# A nanobody against a DUF302 protein

We start with a 120-residue nanobody set against a DUF302 domain-containing protein from Enterobacterales. Its CDR3 runs along the target's first strand, while CDR2 covers the loop that follows and reaches toward a neighbouring turn. All structures and binding outcomes here are computed, not measured.

Target: MIKYESQYNYAQTRENLVNAVKEHQLVLFGEFDHAKAAENVNLRMPPTTVLVFGNPSVGTPLMLNQPDLALDLPFHVLIREQSGEKVIVAYKPASSLLQGGLDEASVQKLEKLEKLVRKVIDE

Starting binder: EVQLVESGGGLVQAGGSLRLSCAASGFTFSKYIMDWYRQAPGKQRVVVASIYPKGRANYSNSVKGRFTISRDNAKNTVYLQMNSLKPEDTAVYYCAARPRRVDEPGSTYWGQGTQVTVSS

This is the structural model for those sequences.
């Protein structure tokens, strides 16, 4: 798992990533706010969200070639706050799919989303 | 060779001020998170302030409102302005540099420290 510390606070990090998804004409398939889900059952946890986004035009040919990739797609990015107001942005690298037989060219297409995340939290 | 060199420590009366400096070389300073830590005698080393490449700063509750961290990326230098000093601020103060990628252990750089002593 790859982890970066964001330059921005939690709310701004999330907002910047959501805006980047929209600006790059990507589909936001889901947002899982775990802290809000915990609140709904009277539990507390640090701010924690998973964003699930991608481009079906890229993902669909990959899944047609390797149907089990549907478990790993679309891209998932974790945004969480830890002590000291540190904001962690984490994801599983697409290169981990090489073990499942995905070729390097296909991994590089998936890695474009990783680069977008890094740009958003650095810039 | 990576170097972090602290300066500006010394003896000061309670209520006084000091400004610490940390000069950095041997790495791309503008890409690193810079921290000030302190270690009082017999205590664990703890973070007191952090500053991100673009200027966001975080403080421990014990120094919030009294200390200000700042950085000058052109001079590869991080500062700690310490105001309203208390005897409990007495410690060795360390400069540290952390990369943004946090899943790689052993990439933090440390200075040798500078003594700050606050008399009552």
């Amino acid at each position: 798992m790859i982890k970066y510390e964001s330059q921005y606070n939690y709310a701004q990090t999330r907002e910047n990533l959501v805006n980047a998804v929209k600006e790059h004409q990507l589909v936001l398939f889901g947002e899982f706010d775990h802290a809000k889900a915990a609140e709904n059952v009277n539990l507390r946890m640090p701010p924690t969200t998973v964003l699930v986004f991608g481009n079906p035009s890229v993902g669909t040919p990959l899944m047609l070639n390797q149907p089990d990739l549907a478990l790993d797609l679309p891209f998932h990015v974790l945004i969480r706050e830890q002590s000291g107001e540190k904001v962690i942005v984490a994801y599983k690298p697409a290169s981990s799919l090489l073990q499942g037989g995905l070729d390097e060219a296909s991994v590089q297409k998936l890695e474009k989303l990783e680069k977008l995340v890094r740009k958003v939290i650095d810039e | 060779e990576v170097q972090l060199v602290e300066s500006g420590g010394g003896l000061v009366q309670a209520g006084g001020s000091l400004r610490l400096s940390c000069a950095a070389s041997g790495f791309t300073f503008s890409k690193y998170i810079m921290d000030w830590y302190r270690q009082a005698p017999g205590k664990q080393r703890v973070v007191v302030a952090s500053i991100y490449p673009k200027g966001r700063a975080n403080y421990s509750n014990s120094v919030k409102g009294r200390f200000t961290i700042s950085r000058d990326n052109a001079k590869n230098t991080v500062y700690l302005q310490m105001n309203s000093l208390k005897p409990e601020d007495t410690a060795v103060y360390y400069c540290a540099a952390r990369p943004r990628r946090v899943d790689e252990p052993g990439s933090t750089y440390w200075g040798q420290g500078t003594q700050v002593t606050v008399s009552s």

Numbering runs sequentially along each chain, with no antibody scheme, and every change is in the binder.

Binder Arg100 and Val102 pair backbone to backbone with target Glu5 and Lys3. That glutamate also takes a hydrogen bond from binder Tyr52 and a salt bridge from binder Arg98, and much of CDR2 gathers around target Gln7.

## The first strand and the neighbouring turn

Our first variant combines Asn58→Leu and Val102→Ile. The asparagine hydrogen-bonds to the backbone of target Gly84, and the valine rests on target Lys3. Should the binder carry both changes, its affinity is predicted to rise, so this becomes the current lead.

Leu58 lies against target Glu85 and Lys86, and Ile102 keeps the backbone pairing while reaching target Glu5. The added packing probably outweighs a lost hydrogen bond between binder Arg56 and target Gln7.

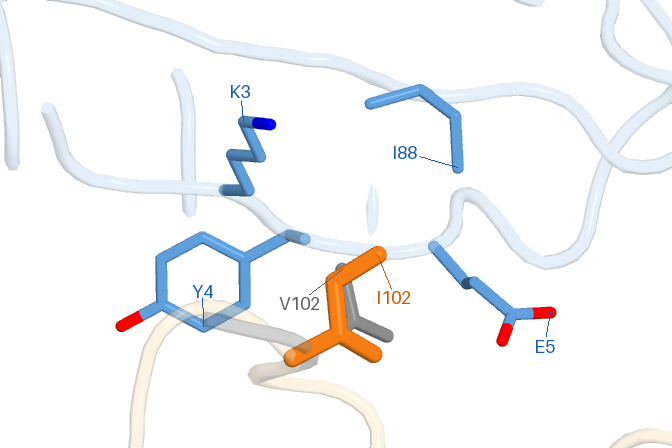
Val102→Ile beside target Lys3, Tyr4 and Glu5, with the old side chain gray, the new one orange and target residues blue. In every panel, a dashed line is a polar contact in that particular model; the text follows the consensus of the predictions, so the two can differ.

Next come Arg56→His and Leu58→Ile. The arginine lies along target Tyr8 and Asn9 and bonds to the Glu85 backbone, while the leucine covers target Glu85 and Lys86. For this variant, we'd expect weaker binding than the current lead's.

His56 touches only target Gln7, and Ile58 only target Lys86. Reduced reach is the likely cost, despite a new salt bridge from binder Lys64 to target Glu85.

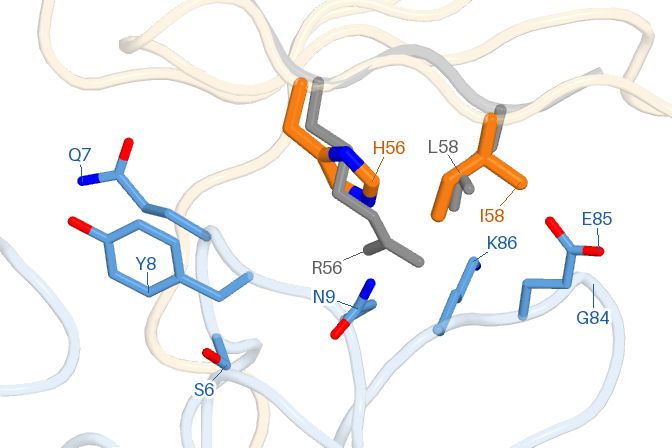
Arg56→His and Leu58→Ile near target Gln7, Tyr8, Asn9, Glu85 and Lys86.

Now take Leu58→Ser, Ile102→Val and Thr108→Arg. The leucine and isoleucine sit on the target's turn and strand, while the threonine has no lasting contact. Next to the current lead, this variant is predicted to bind far worse.

Ser58 loses target Lys86, Val102 loses target Glu5, and Arg108 brings positive charge near that same lysine. Thinner packing and repulsion may both contribute.

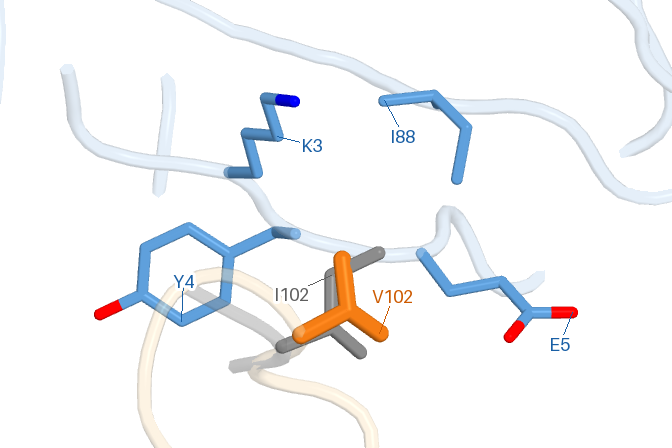
Ile102→Val beside target Lys3, Tyr4, Glu5 and Ile88.

Leu58→Tyr and Arg101→Tyr replace the leucine on target Glu85 and Lys86 and an arginine on target Ile2 and Tyr4. Computed affinity, with the current lead as reference, decreases sharply. The binder cannot be placed reliably, so we have no contacts to explain why.

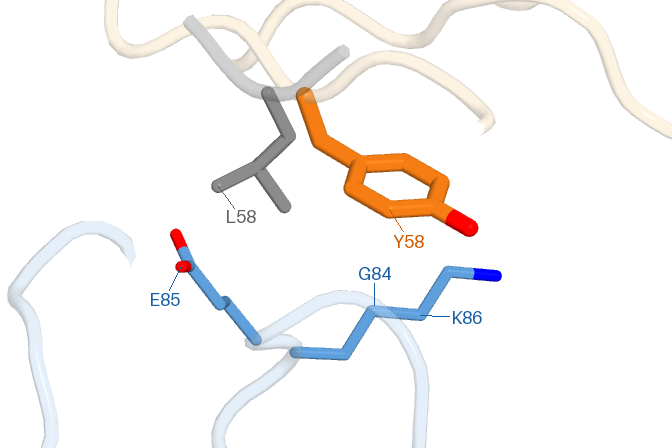
Leu58→Tyr near target Gly84, Glu85 and Lys86.

Consider Ile102→Val, Glu104→Ile and Thr108→Glu. Of the old residues, only the isoleucine steadily touches the target, at Lys3 and Glu5. Together, the changes seem to leave predicted affinity intact, and we keep the current lead.

Here Val102 holds the same contacts, and the other two positions remain unengaged. Valine is apparently tolerable, which points toward the accompanying changes in the earlier serine and arginine variant.

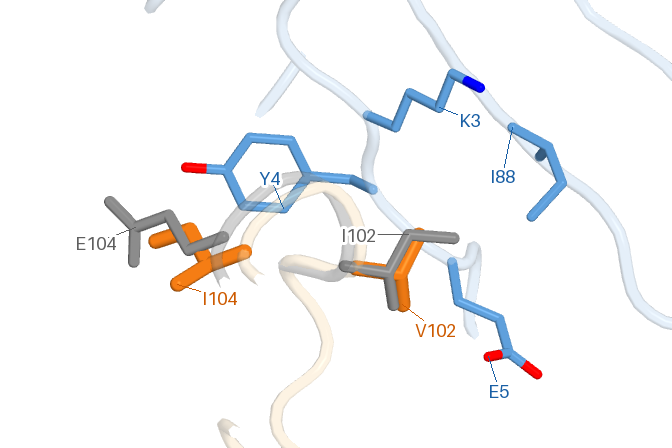
Ile102→Val and Glu104→Ile, shown with target Lys3, Tyr4 and Glu5.

## Around target Glu5

We turn to Arg100→Leu with Ser107→Thr. The serine has no steady partner. The arginine bonds to the backbones of target Glu5 and Ile121, leans on target Gln7 and forms a salt bridge with target Asp122. For this pair, modelled binding is stronger than the current lead's, and both changes go forward.

Leu100 retains only the backbone pairing with target Glu5 and the packing on Gln7, while Thr107 makes no steady contact. Contacts alone don't explain the gain. Perhaps the arginine's polar bonds scarcely repaid the cost of ordering it and stripping away its water.

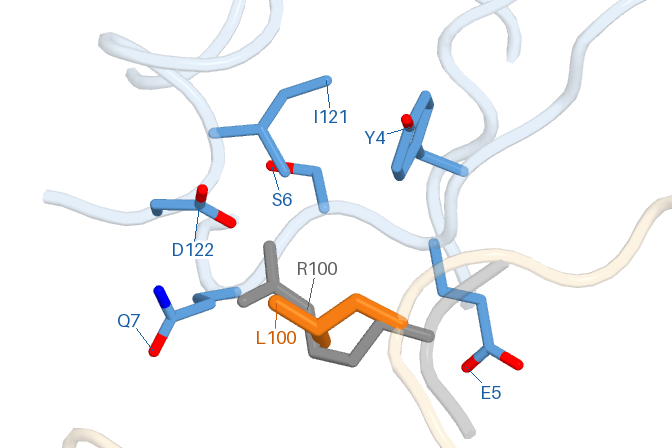
Arg100→Leu among target Glu5, Gln7, Ile121 and Asp122.

The next pair is Tyr52→Ser and Ile102→Asp. The tyrosine bonds to target Glu5 and touches Gln7, and the isoleucine now spans target Lys3, Tyr4 and Glu5. Should the binder carry these changes, its predicted affinity will fall steeply.

No dependable arrangement of the complex emerges. Removing the ring may leave a gap, and aspartate may be unwelcome near the target's glutamate.

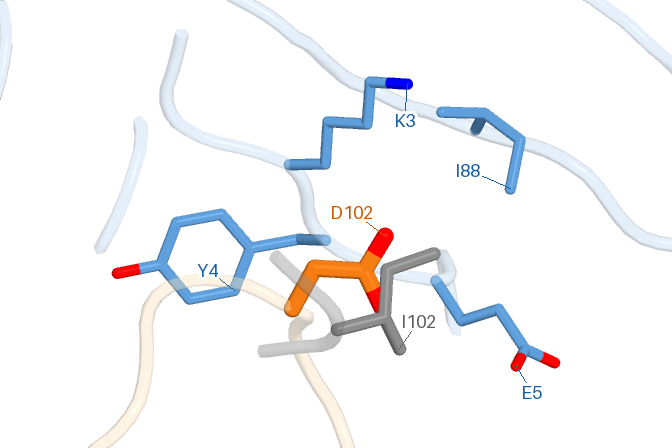
Ile102→Asp laid onto the earlier design's pose, beside target Lys3, Tyr4 and Glu5.

Suppose we pair Tyr52→Ser with Ile102→Tyr, replacing the same two neighbours of target Glu5. We'd expect binding to be far weaker than the current lead's.

Again the binder's position is uncertain. The shared loss of Tyr52 is a natural suspect, but both replacements at binder position 102 could also be harmful.

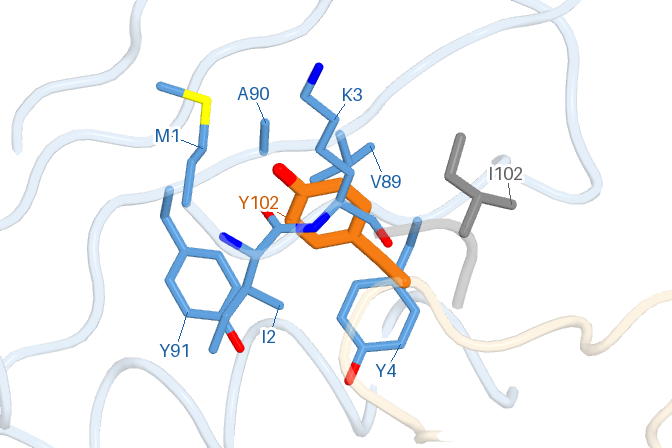
Ile102→Tyr laid onto the earlier design's pose, near target Ile2, Lys3, Tyr4 and Tyr91.

## The loop around target Gln7

Lys54→His and Arg56→Gln alter a lysine resting on target Gln7 and the arginine linking target Tyr8, Asn9 and Glu85. Next to the current lead, this variant is modelled to bind much worse.

His54 adds a hydrogen bond to target Gln7, but Gln56 merely grazes that residue, and binder Ile102 loses target Glu5. Giving up the arginine's bridge between loops probably matters more than the new bond.

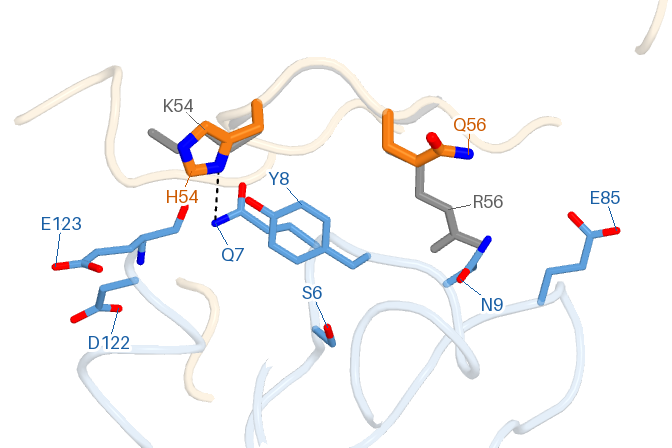
Lys54→His and Arg56→Gln around target Gln7, Tyr8, Asn9 and Glu85.

Now we combine Tyr32→Met, Lys54→Val and Glu104→Ile. Only the lysine has a steady partner, target Gln7. Predicted affinity, relative to the current lead, increases, and we carry all three forward.

Val54 keeps the backbone hydrogen bond to target Gln7 and extends its packing to Tyr8. A compact nonpolar group plausibly suits that ring, though Met32 and Ile104, without steady contacts, could help indirectly.

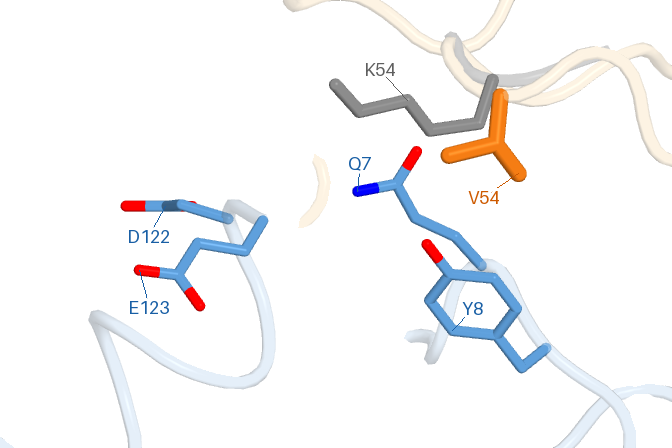
Lys54→Val beside target Gln7 and Tyr8.

## Across the loops and the strand

Arg56→Asn and Leu58→Asp come next. The arginine now bonds to the backbones of target Tyr8 and Glu85, and the leucine still covers target Glu85 and Lys86. The pair seems to diminish predicted affinity.

Asn56 bonds to the target's Gln7 backbone instead, and Asp58 finds no steady partner. Asparagine is probably too short to bridge the loops, and target Glu85 may repel the aspartate.

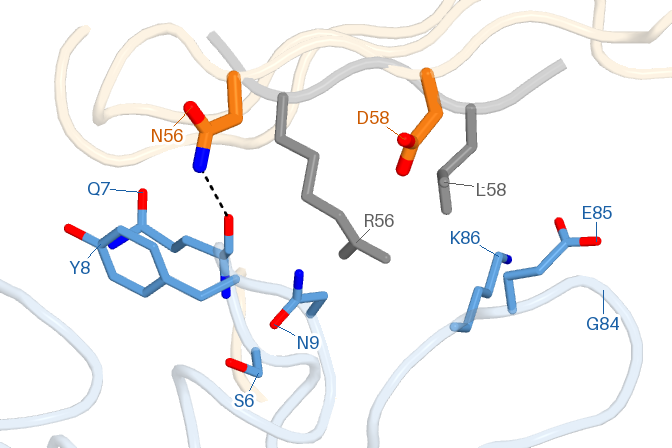
Arg56→Asn and Leu58→Asp near target Gln7, Tyr8, Glu85 and Lys86.

With Leu58→Tyr and Ile102→Val, we revisit the packing on target Glu85 and Lys86 and along the first strand. This variant's computed binding is weaker than the current lead's.

Tyr58 hydrogen-bonds to target Lys86 but leaves Glu85. Val102 loses target Glu5, and binder Arg56 loses its bond to target Tyr8. Since valine was tolerated earlier, the bulky ring is the likelier problem.

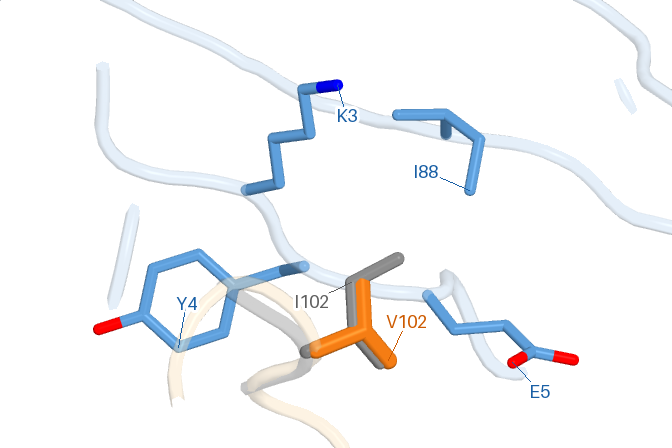
Ile102→Val alongside target Lys3, Tyr4 and Glu5.

Take Arg56→Asn with Leu100→Ile. The arginine bridges the target's loops, and the leucine pairs with target Glu5 and touches Gln7. Should the binder carry both, its affinity is expected to fall below the current lead's.

Asn56 again bonds only to the target's Gln7 backbone. Ile100 keeps the pairing but shifts its packing to target Tyr4, Ile121 and Asp122. The lost bridge could explain the decline, so isoleucine's own effect remains open.

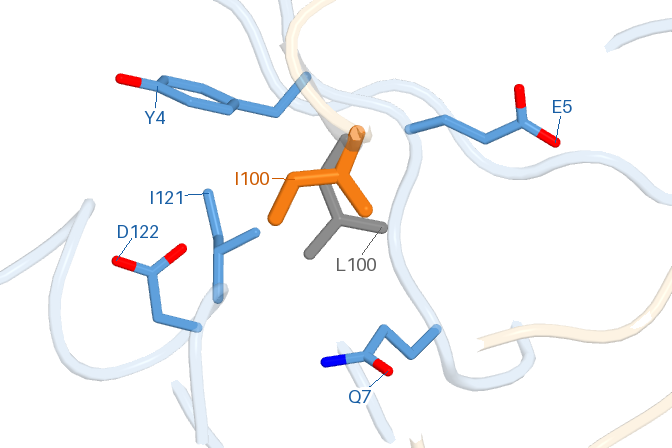
Leu100→Ile among target Tyr4, Glu5, Gln7, Ile121 and Asp122.

Val54→Arg and Pro99→Ser replace the valine on target Gln7 and Tyr8 and a proline with no steady contact. Next to the current lead, this variant is predicted to bind worse.

Arg54 gains a bond to the target's Glu123 backbone but leaves Tyr8. Binder Arg56 loses its bond to target Tyr8, while binder Leu100 and Arg101 lose target Gln7 and Ile2, respectively. The proline may have been bracing CDR3.

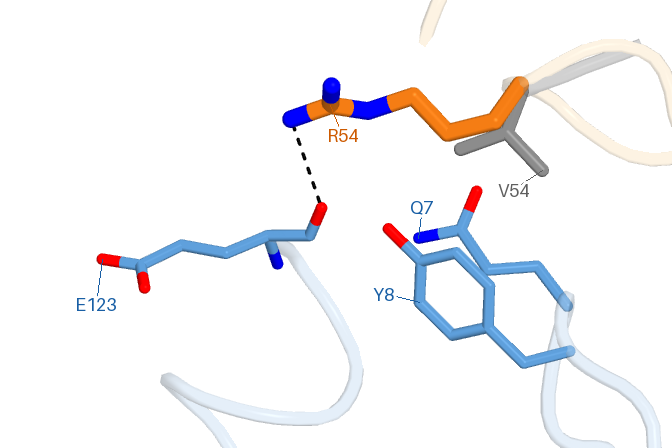
Val54→Arg near target Gln7, Tyr8 and Glu123.

Met32→Tyr and Leu58→Ser change a methionine without a steady partner and the leucine on target Glu85 and Lys86. For this variant, we'd expect weaker binding than the current lead's.

Ser58 only brushes target Gly84, although binder Tyr52 picks up target Ser6. Lost packing at the turn is the likely reason, but an indirect effect of Tyr32 is possible.

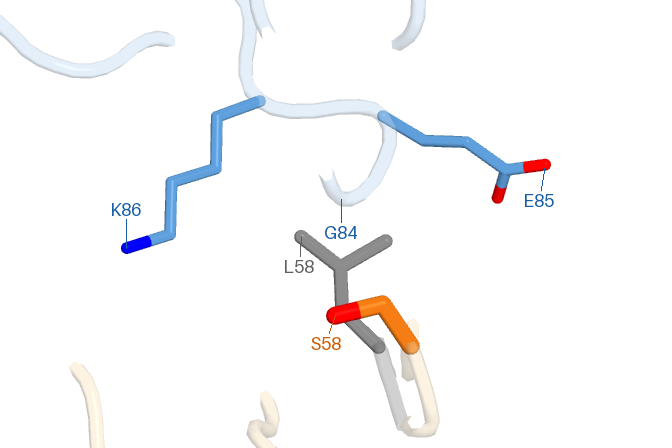
Leu58→Ser beside target Gly84, Glu85 and Lys86.

## The whole interface

The best design overall carries Tyr32→Met, Lys54→Val, Asn58→Leu, Arg100→Leu, Val102→Ile, Glu104→Ile and Ser107→Thr. It is predicted to bind far better than the start, with a confidently modelled interface.

Final binder: EVQLVESGGGLVQAGGSLRLSCAASGFTFSKMIMDWYRQAPGKQRVVVASIYPVGRALYSNSVKGRFTISRDNAKNTVYLQMNSLKPEDTAVYYCAARPLRIDIPGTTYWGQGTQVTVSS

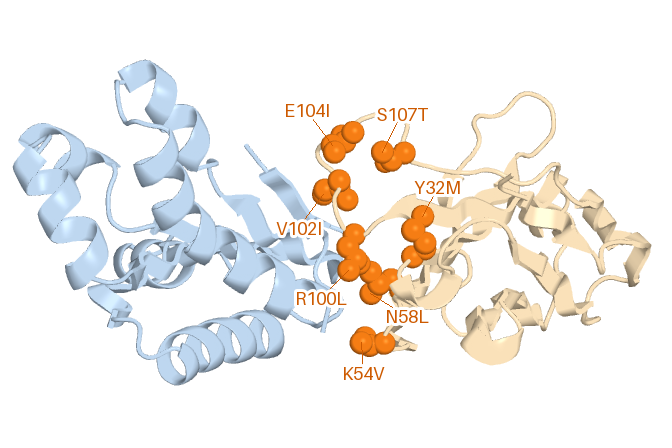
The final complex, with the target pale blue, the binder pale orange and side chains that differ from the start as orange spheres.

So what does this target want? Changes always came in groups, so single-position lessons are inferences. Along the target's first strand, the predictions favor backbone pairing from binder positions 100 and 102, with leucine at 100 and isoleucine, or possibly valine, at 102. They favor keeping binder Tyr52 on target Glu5 and Gln7, along with binder Pro99 and Arg101. Binder Ile33, Pro53, Arg98 and Asp103 also make contacts but were never varied.

At the target's loops, the predictions favor a compact nonpolar residue at binder position 54, arginine's long reach at 56 and leucine at 58. They argue against shortening 56, putting small polar, acidic or aromatic groups at 58, shrinking 52 while making 102 acidic or aromatic, and perhaps adding positive charge near target Lys86.